Supplementary Note: Sequence changes in a nanobody directed at the Rab-GAP TBC domain-containing protein of Amphimedon queenslandica

The surface covered by the binder is a compact patch on the Rab-GAP TBC domain-containing protein of the sponge Amphimedon queenslandica. It consists of two helical stretches and the loops beside them, and it mixes acidic and polar loop residues with apolar helical ones. The binder is a nanobody, a single antibody domain that meets its target mainly through three loops, CDR1, CDR2 and CDR3. All structures and all effects on binding described here are computed, not measured. Residues are numbered sequentially along each chain as shown, not by an antibody scheme.

Target sequence: YLVTVIEKLMPSRYFSDGLSAAQADQLVLKELIQNKLPLLNEHLLSNDIDVTIVTFNWFLTLFIDALPTESMLRIIDVFLFEGRKVLFRVSLSILKLYERRILSMVDPVTIFQFIKEVAKHIFNVEELFKVAFNDFEPFPRRNTIASKCQPFATQFYEEYQERLKQKRKSQLLAPANKPSQPSLTLTPSLKI

Starting nanobody sequence: QVQLVETGGGSVQAGDSLTLSCAASERISDKFSLGWYRQVPGKEREPVAALVVRYDRTNYADSVEGRFTISRDNAKNTMYLRMSSLKPEDTAVYYCAAAERLSPSYWYRYWGQGTQVTVSS

Predicted starting complex, target first:
Amino acid sequence: YLVTVIEKLMPSRYFSDGLSAAQADQLVLKELIQNKLPLLNEHLLSNDIDVTIVTFNWFLTLFIDALPTESMLRIIDVFLFEGRKVLFRVSLSILKLYERRILSMVDPVTIFQFIKEVAKHIFNVEELFKVAFNDFEPFPRRNTIASKCQPFATQFYEEYQERLKQKRKSQLLAPANKPSQPSLTLTPSLKI
Amino acid sequence: QVQLVETGGGSVQAGDSLTLSCAASERISDKFSLGWYRQVPGKEREPVAALVVRYDRTNYADSVEGRFTISRDNAKNTMYLRMSSLKPEDTAVYYCAAAERLSPSYWYRYWGQGTQVTVSS
């Protein structure tokens, strides 16, 4: 049931094509973090942290593993009204709720681990959505987000197709130990 | 499979300086985040200093800022912690640590064995 609802809400092929659309979304999220959370953005950059390693999983799972169940179900309700744009709003809201705490940390590894684990403790769904819808205005329109995503998605798709060609070529020339394609490089880690 | 070995610990008096070394078994590149931790018996390990390898940016805990300096020598695959104006409160076992930066598990996987620093008043 939940899986079927999610598949209808997301764009066609979001979970295929080497996850090109999901990767493109992460680059647009980085731009939104730069625009809407400039102090946090500078802190992450100066500590050489790629937050999209964490946020990629948030988008792929619709926060199922990242938020308490009640908060995740509320995302589905809002998704029907807002569309995919809600994923960007909620990601920014999670980061905003903990921005002061993150800014006080000096260890890049601790910062990364905190961001990865912190959303599990967000039970105040009202505050999460209050921030998501009030603190980032004016928020880009759906069409603006789609326009920003399109060239990135095209680039990632072309890279995915090139990797498939190289994998097929490698299998024809096969070292015995490596027949499979390198698809794991596109899903950094869903095993936690 | 990165091995880290600390050296340079010892006993000194308050106000003295001491430099710790952390030799790595392979090249320290921007794929890693590096740091120094310390542990007083009965307490949890605490961060002392971190090095962002890509930018040579150094971050320090408030308790040591201004007194400790982290650095590295790429030719020797070695990270250093220069400790000056040492206080008895700096007495601890000091550890160097490394984490693979782009891993989803991005955690200090590699630790040295520790080196004791004792500061007498």

On the target, the acidic and polar part of the patch runs from Leu45 to Asp50, and the more apolar part includes Ile53, Phe56, Pro108, Val109 and Phe112, with Val106 and Asp107 between them. In the starting model, the binder's CDR2 lies over the first part: Arg54 forms a salt bridge with the target's Asp48, Tyr55 packs on the same residue, Arg57 packs on Ser46, and Asn59 hydrogen-bonds to Asn47 and to the backbone of Val106. From CDR3, Arg101 forms a second salt bridge with Asp48, while Tyr106, Trp107 and Tyr108 pack around Val109. Each design below changes the parent sequence, meaning the best design up to that point.

Were the binder to take on valine 52 to isoleucine and tyrosine 55 to arginine, both in CDR2, the predicted result would be a large loss of binding. In the parent sequence, Val52 packs on the target's Asn47 and Tyr55 on its Asp48. The model offers no reliable placement for the variant, so its new contacts cannot be described. The old contacts do not explain the loss: isoleucine is a close relative of valine, and arginine would bring a positive charge towards an acidic residue. The starting sequence remains the parent.

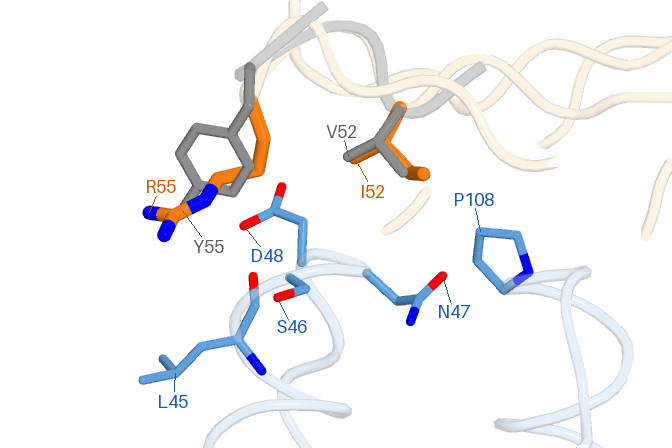
Close-up of valine 52 to isoleucine and tyrosine 55 to arginine near the target's Asn47, Asp48 and Pro108, with the old side chains in gray, the new ones in orange and the target's residues in blue. Throughout, dashed lines are the polar contacts of just the one model drawn; the text goes by what most predictions agree on, which may be fewer bonds.

As long as arginine 57 to leucine and arginine 101 to lysine are included, the binder is predicted to underperform the parent sequence by a wide margin. Arg57, in CDR2, packs on the target's Ser46. Arg101, in CDR3, packs on Asp48, forms a salt bridge with it and hydrogen-bonds to its backbone. Lysine keeps the positive charge at 101, whereas leucine removes it at 57, which may suit this polar edge poorly. The variant's own contacts cannot be read with any trust, and the two changes are not separated. The parent sequence is unchanged.

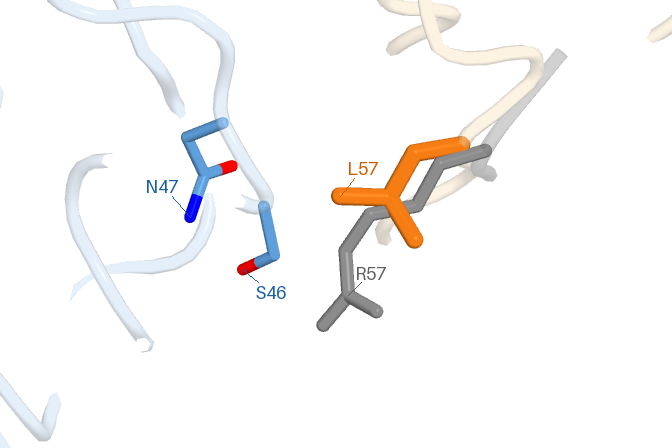
Close-up of arginine 57 to leucine, with the variant laid onto the earlier design's pose, beside the target's Ser46 and Asn47.

The effect of arginine 54 to lysine and asparagine 59 to phenylalanine on binding, judged against the parent sequence, is a large predicted reduction. Both residues belong to CDR2. Arg54 packs on the target's Asp48 and forms a salt bridge with it; Asn59 packs on Val106, bonding to that residue's backbone and to Asn47. Phenylalanine has no polar group in its side chain, so losing both of Asn59's hydrogen bonds probably contributes. The share due to lysine is unknown, and the variant's position on the target is uncertain. Neither change is kept.

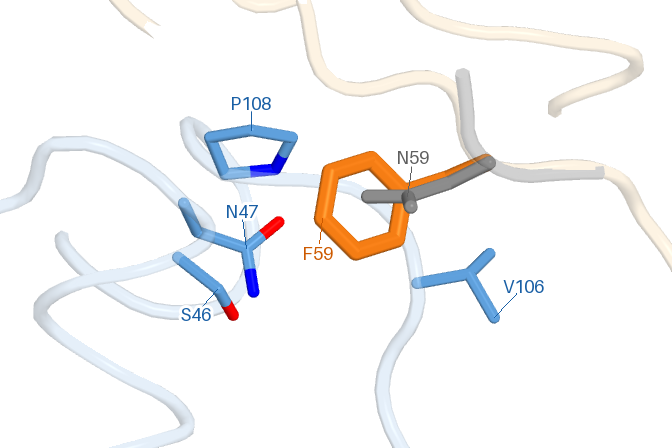
Close-up of asparagine 59 to phenylalanine, with the variant laid onto the earlier design's pose, near the target's Asn47, Val106 and Pro108.

In the variant with serine 33 to glycine, tyrosine 106 to serine and tyrosine 108 to proline, recognition of the target is predicted to be much poorer. Ser33, in CDR1, only grazes the target's Pro108 and Val109. In CDR3, Tyr106 packs on Val109 and Phe112 while its backbone bonds to Gln113, and Tyr108 hydrogen-bonds to Asp107 and packs on Asp107 and Val109. A serine at 106 is too small to replace the aromatic packing, a plausible part of the loss. No dependable arrangement emerges for the variant, and the parent sequence stands.

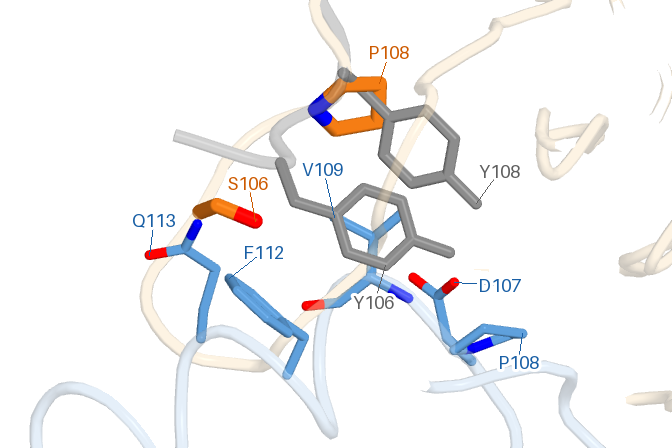
Close-up of tyrosine 106 to serine and tyrosine 108 to proline, with the variant laid onto the earlier design's pose, near the target's Asp107, Val109, Phe112 and Gln113.

The interface with the target after arginine 101 to leucine and serine 103 to tyrosine is, by prediction, plausibly far less stable. Both positions are in CDR3. Arg101 holds the target's Asp48 through charge, packing and a hydrogen bond to its backbone; Ser103 makes only slight contact with Phe112. Leucine carries no charge and cannot form the salt bridge, which likely weakens the hold on Asp48. The tyrosine's effect cannot be told apart from this, since the modelled placement is unreliable. The starting sequence is still the parent.

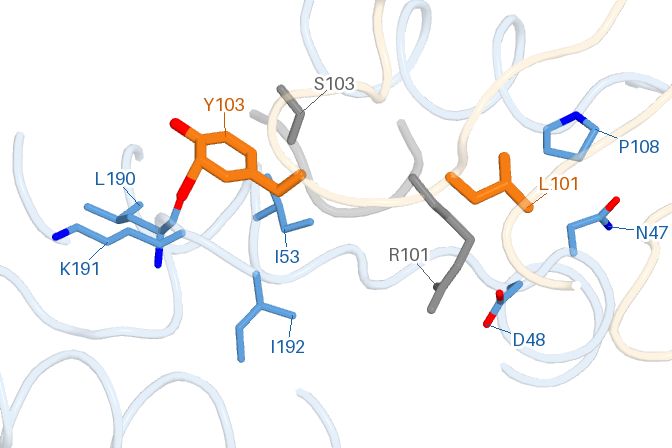
Close-up of arginine 101 to leucine and serine 103 to tyrosine, with the target's Asn47, Asp48, Ile53 and Pro108 among the residues drawn.

The variant with tyrosine 55 to arginine, tyrosine 108 to arginine and arginine 109 to leucine is predicted to gain affinity for the target, and it becomes the new parent sequence. In CDR2, Tyr55 packs on the target's Asp48; Arg55 packs on Ser46 and Asp48 and adds a salt bridge with Asp48. In CDR3, Tyr108 gives up its contacts with Asp107 and Val109, and Arg108 finds no lasting partner. Arg109 has none to begin with, while Leu109 lightly touches Val109. The pose also shifts, bringing Pro47 and Ala50 onto Val106 and Ser33 onto Pro108, though Tyr106 no longer packs on Val109. The added charge pairing at 55 probably helps, but the same arginine accompanies a large predicted loss when paired with isoleucine 52, so it is no guarantee. The three changes are not separated.

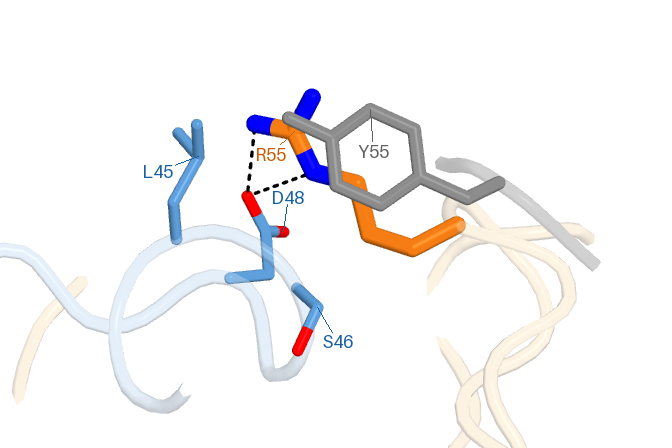
Close-up of tyrosine 55 to arginine near the target's Leu45, Ser46 and Asp48.

Were this new parent to take on asparagine 59 to tyrosine and leucine 109 to tyrosine, the predicted result would be a loss of binding. Asn59 in CDR2 bonds to the target's Asn47 and to the backbone of Val106; Tyr59 instead packs on Asp107, Pro108 and Val109. In CDR3, Leu109 grazes Val109, whereas Tyr109 hydrogen-bonds to Asp50 and packs on Asp50 and Ile53. The binder therefore settles differently, and these new contacts seem not to repay the loss of Asn59's hydrogen bonds. Both changes are dropped.

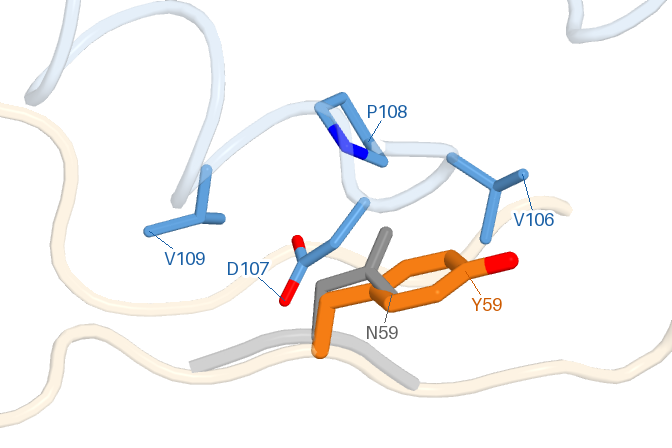
Close-up of asparagine 59 to tyrosine, with the old binder laid onto the new pose, near the target's Val106, Asp107, Pro108 and Val109.

As long as alanine 50 to lysine and arginine 57 to asparagine are included, the binder is predicted to underperform the parent sequence by a wide margin. These are CDR2 positions. Ala50 packs on the target's Val106 and Asp107, and Arg57 packs on Ser46 and hydrogen-bonds to it. Lysine is far larger than alanine and may crowd a place where a small side chain already fits. The new contacts are too uncertain to describe, and the loss cannot be divided between the changes. The parent sequence is retained.

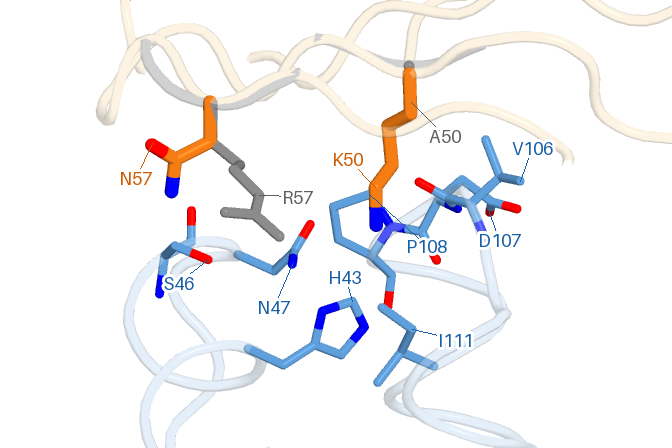
Close-up of alanine 50 to lysine and arginine 57 to asparagine, with the variant laid onto the earlier design's pose, near the target's Ser46, Asn47, Val106 and Asp107.

The effect of asparagine 59 to phenylalanine and alanine 99 to isoleucine on binding, judged against the parent sequence, is a large predicted reduction. Asn59 again supplies hydrogen bonds to the target's Asn47 and to the backbone of Val106, which phenylalanine cannot form; this is a likely contributor. Ala99, in CDR3, scarcely meets Val109, and what isoleucine does there remains unclear without a trustworthy pose. Neither change goes forward.

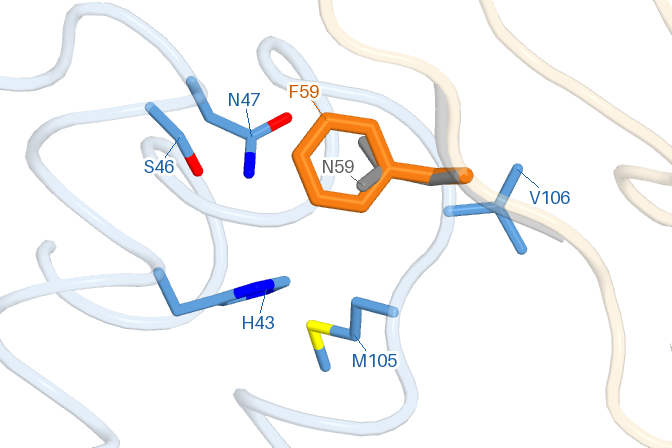
Close-up of asparagine 59 to phenylalanine, with the variant laid onto the earlier design's pose, near the target's Ser46, Asn47 and Val106.

In the variant with serine 33 to isoleucine, arginine 57 to serine and proline 104 to leucine, recognition of the target is predicted to be much poorer. In the parent sequence, Ser33 of CDR1 packs on the target's Pro108, Arg57 of CDR2 packs on and hydrogen-bonds to Ser46, and Pro104 of CDR3 packs on Ile53. Serine is much shorter than arginine and uncharged, so contact with Ser46 is probably weakened. The other two contributions are unresolved, as is the variant's placement. The parent sequence stays in use.

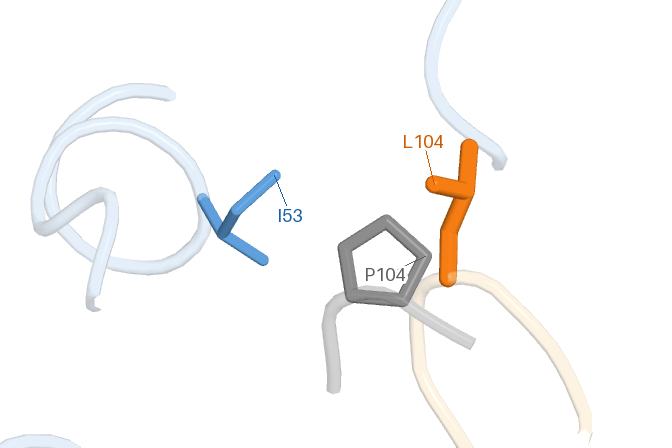
Close-up of proline 104 to leucine, with the variant laid onto the earlier design's pose, beside the target's Ile53.

The interface with the target after alanine 50 to histidine, valine 52 to lysine and arginine 55 to tyrosine is, by prediction, plausibly far less stable. All three lie in CDR2. Ala50 packs on the target's Val106 and Asp107, Val52 on Asn47 and Pro108, and Arg55 on Ser46 and Asp48, with a salt bridge to the latter. Tyrosine cannot supply that salt bridge, which may account for some of the loss. No settled pose shows how the new side chains sit, and none of them is adopted.

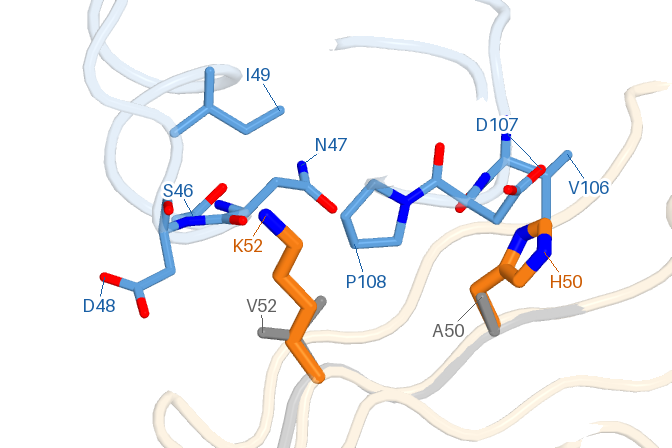
Close-up of valine 52 to lysine and alanine 50 to histidine, with the variant laid onto the earlier design's pose, near the target's Asn47, Val106, Asp107 and Pro108.

The variant with valine 52 to isoleucine and alanine 99 to leucine is predicted to gain affinity for the target, and it replaces the parent sequence. Ile52 keeps Val52's packing on the target's Asn47 and Pro108. Ala99 only brushes Val109, whereas Leu99 packs on Pro108, Val109 and Phe112. As the pose shifts, Tyr37 comes to pack on Val109, Pro47 on Asp107 and Arg54 on Asp48, while Ala50 leaves Val106 and Arg55 loses its packing but keeps its salt bridge. Leucine's larger apolar surface probably helps, although the pair was not split.

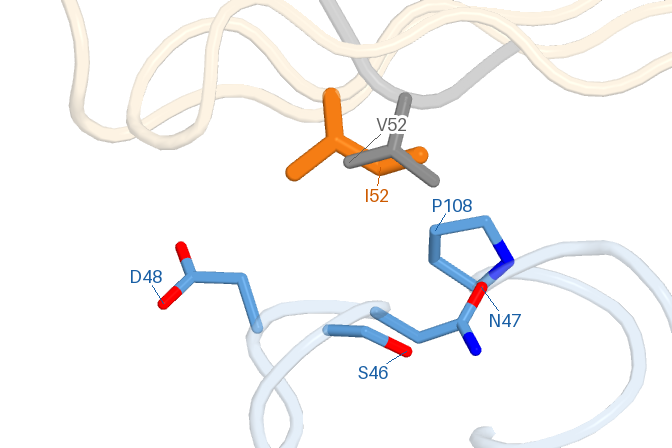
Close-up of valine 52 to isoleucine near the target's Ser46, Asn47, Asp48 and Pro108.

Were the updated parent to take on arginine 54 to leucine and leucine 109 to tryptophan, the predicted result would be a large loss of binding. Arg54 in CDR2 packs on the target's Asp48 and forms a salt bridge with it; Leu109 in CDR3 now packs on Val109, Phe112 and Gln113. An uncharged leucine at 54 cannot pair with Asp48, a likely part of the problem. The tryptophan's role stays open, because the model does not settle on a pose. The parent sequence is kept.

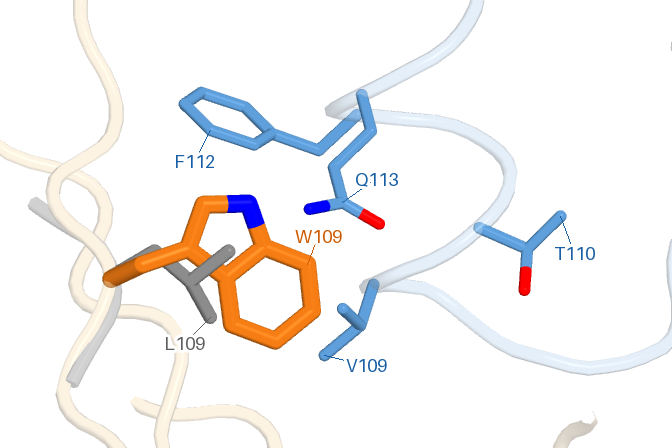
Close-up of leucine 109 to tryptophan, with the variant laid onto the earlier design's pose, near the target's Val109, Phe112 and Gln113.

As long as arginine 57 to tyrosine, asparagine 59 to arginine and leucine 109 to phenylalanine are included, the binder is predicted to underperform the parent sequence by a wide margin. Arg57 hydrogen-bonds to the target's Ser46, Asn59 to the backbone of Val106, and Leu109 packs on Val109, Phe112 and Gln113. Arginine is much bulkier than asparagine, so crowding at 59 is possible. The variant's contacts are not dependable enough to test this, and the changes are discarded together.

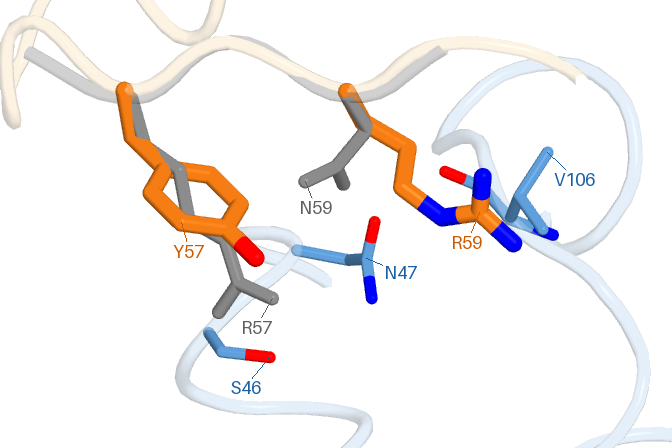
Close-up of asparagine 59 to arginine and arginine 57 to tyrosine, with the variant laid onto the earlier design's pose, near the target's Ser46, Asn47 and Val106.

The effect of leucine 99 to serine, serine 105 to tyrosine and tryptophan 107 to phenylalanine on binding, judged against the parent sequence, is a large predicted reduction. All three are in CDR3. Leu99 packs on the target's Pro108, Val109 and Phe112, but Ser99 barely reaches Val109. Ser105 packs on Thr52 and Phe56; Tyr105 packs on Ile53 instead. Trp107 covers Ile49, Asp50, Ile53 and Phe112, while Phe107 meets only Val109 and Phe112. The shifted pose also loses Arg101's salt bridge with Asp50, though Asn59 regains its bond to Asn47. The small, polar serine probably forfeits useful apolar packing at 99. The parent sequence remains in place.

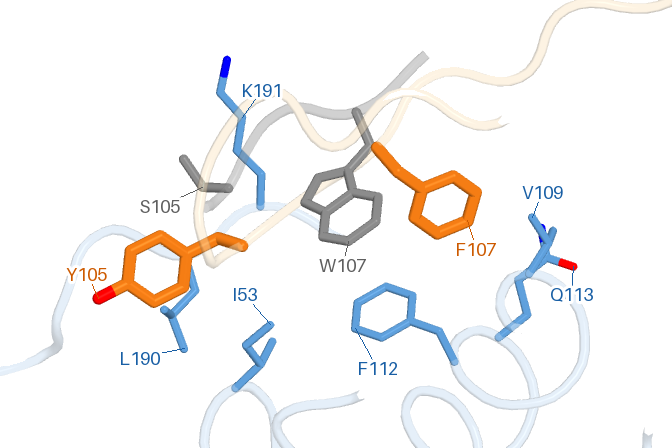
Close-up of tryptophan 107 to phenylalanine and serine 105 to tyrosine, with the old binder laid onto the new pose, near the target's Ile53, Val109, Phe112 and Gln113.

In the variant with serine 33 to leucine and leucine 109 to tryptophan, recognition of the target is predicted to be much poorer. Ser33 packs on the target's Pro108, and Leu109 on Val109, Phe112 and Gln113. Tryptophan is considerably larger than leucine and may not fit where Leu109 already packs. That remains an inference, since the complex has no dependable modelled pose and serine 33 changes as well. Neither change is retained.

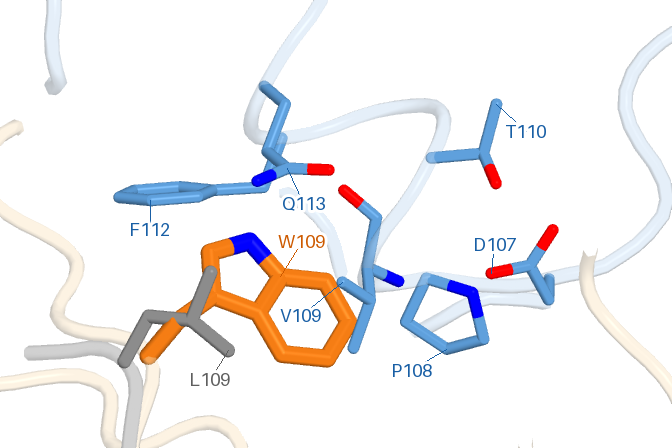
Close-up of leucine 109 to tryptophan, with the variant laid onto the earlier design's pose, near the target's Pro108, Val109, Phe112 and Gln113.

The interface with the target after arginine 55 to isoleucine and arginine 57 to asparagine is, by prediction, plausibly less stable. Arg55 forms a salt bridge with the target's Asp48 and hydrogen-bonds to the backbone of Leu45; Ile55 merely packs on Ser46. Arg57 hydrogen-bonds to Ser46, which Asn57 hardly touches. Ile52 gains packing on Asp48, but this does not appear to compensate for the lost charge pairing at 55. The parent sequence is not replaced.

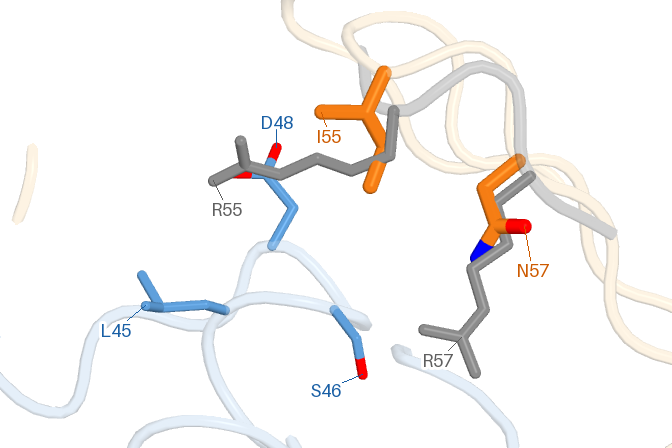
Close-up of arginine 55 to isoleucine and arginine 57 to asparagine near the target's Leu45, Ser46 and Asp48.

The best design overall is therefore the one that adds isoleucine 52 and leucine 99 to arginine 55, arginine 108 and leucine 109. It is predicted to bind far better than the starting nanobody, and its interface is modelled with confidence.

Final nanobody sequence: QVQLVETGGGSVQAGDSLTLSCAASERISDKFSLGWYRQVPGKEREPVAALIVRRDRTNYADSVEGRFTISRDNAKNTMYLRMSSLKPEDTAVYYCAALERLSPSYWRLYWGQGTQVTVSS

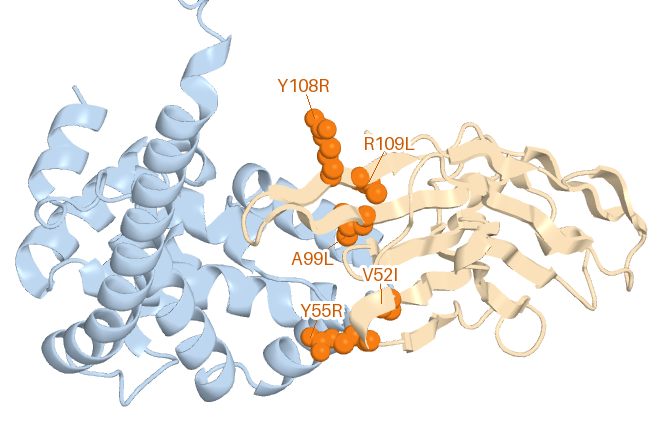
The whole final complex, with the target in pale blue, the binder in pale orange, and the side chains that differ from the starting sequence shown as orange spheres.

Taken together, the predictions favor a binder that matches the two characters of this surface. Over the acidic loop, they favor arginine at 54 and 55, both paired with the target's Asp48, and at 101, which pairs with Asp50 in the final model. Replacements at 54 and 101 accompany losses even when lysine preserves the charge, though always alongside another change. Arginine is also favored at 57, beside Ser46: leucine, asparagine, serine and tyrosine all appear only in weaker designs. Position 59 favors asparagine, which bonds to the backbone of Val106; phenylalanine, tyrosine and arginine there all coincide with losses.

Over the apolar helical part, the predictions favor leucine at 99 and 109, packed around Val109 and Phe112, with Trp107 reaching Ile49, Asp50, Ile53 and Phe112. Isoleucine at 99 and aromatic residues at 109 occur only in weaker designs, so greater bulk is not a safe substitute for fit. Small residues are favored at 33 and 50, near Pro108 and Asp107, although glycine at 33 also accompanies a loss. Position 52 suits an apolar side chain against Asn47 and Pro108, but isoleucine there appears in both a weaker and a stronger design, so its benefit depends on its companions. What to avoid, on this evidence, is removing charge opposite Asp48, replacing Asn59, or placing large side chains where small ones already pack. Because every design combines changes, these remain preferences to test, not proven effects of single residues.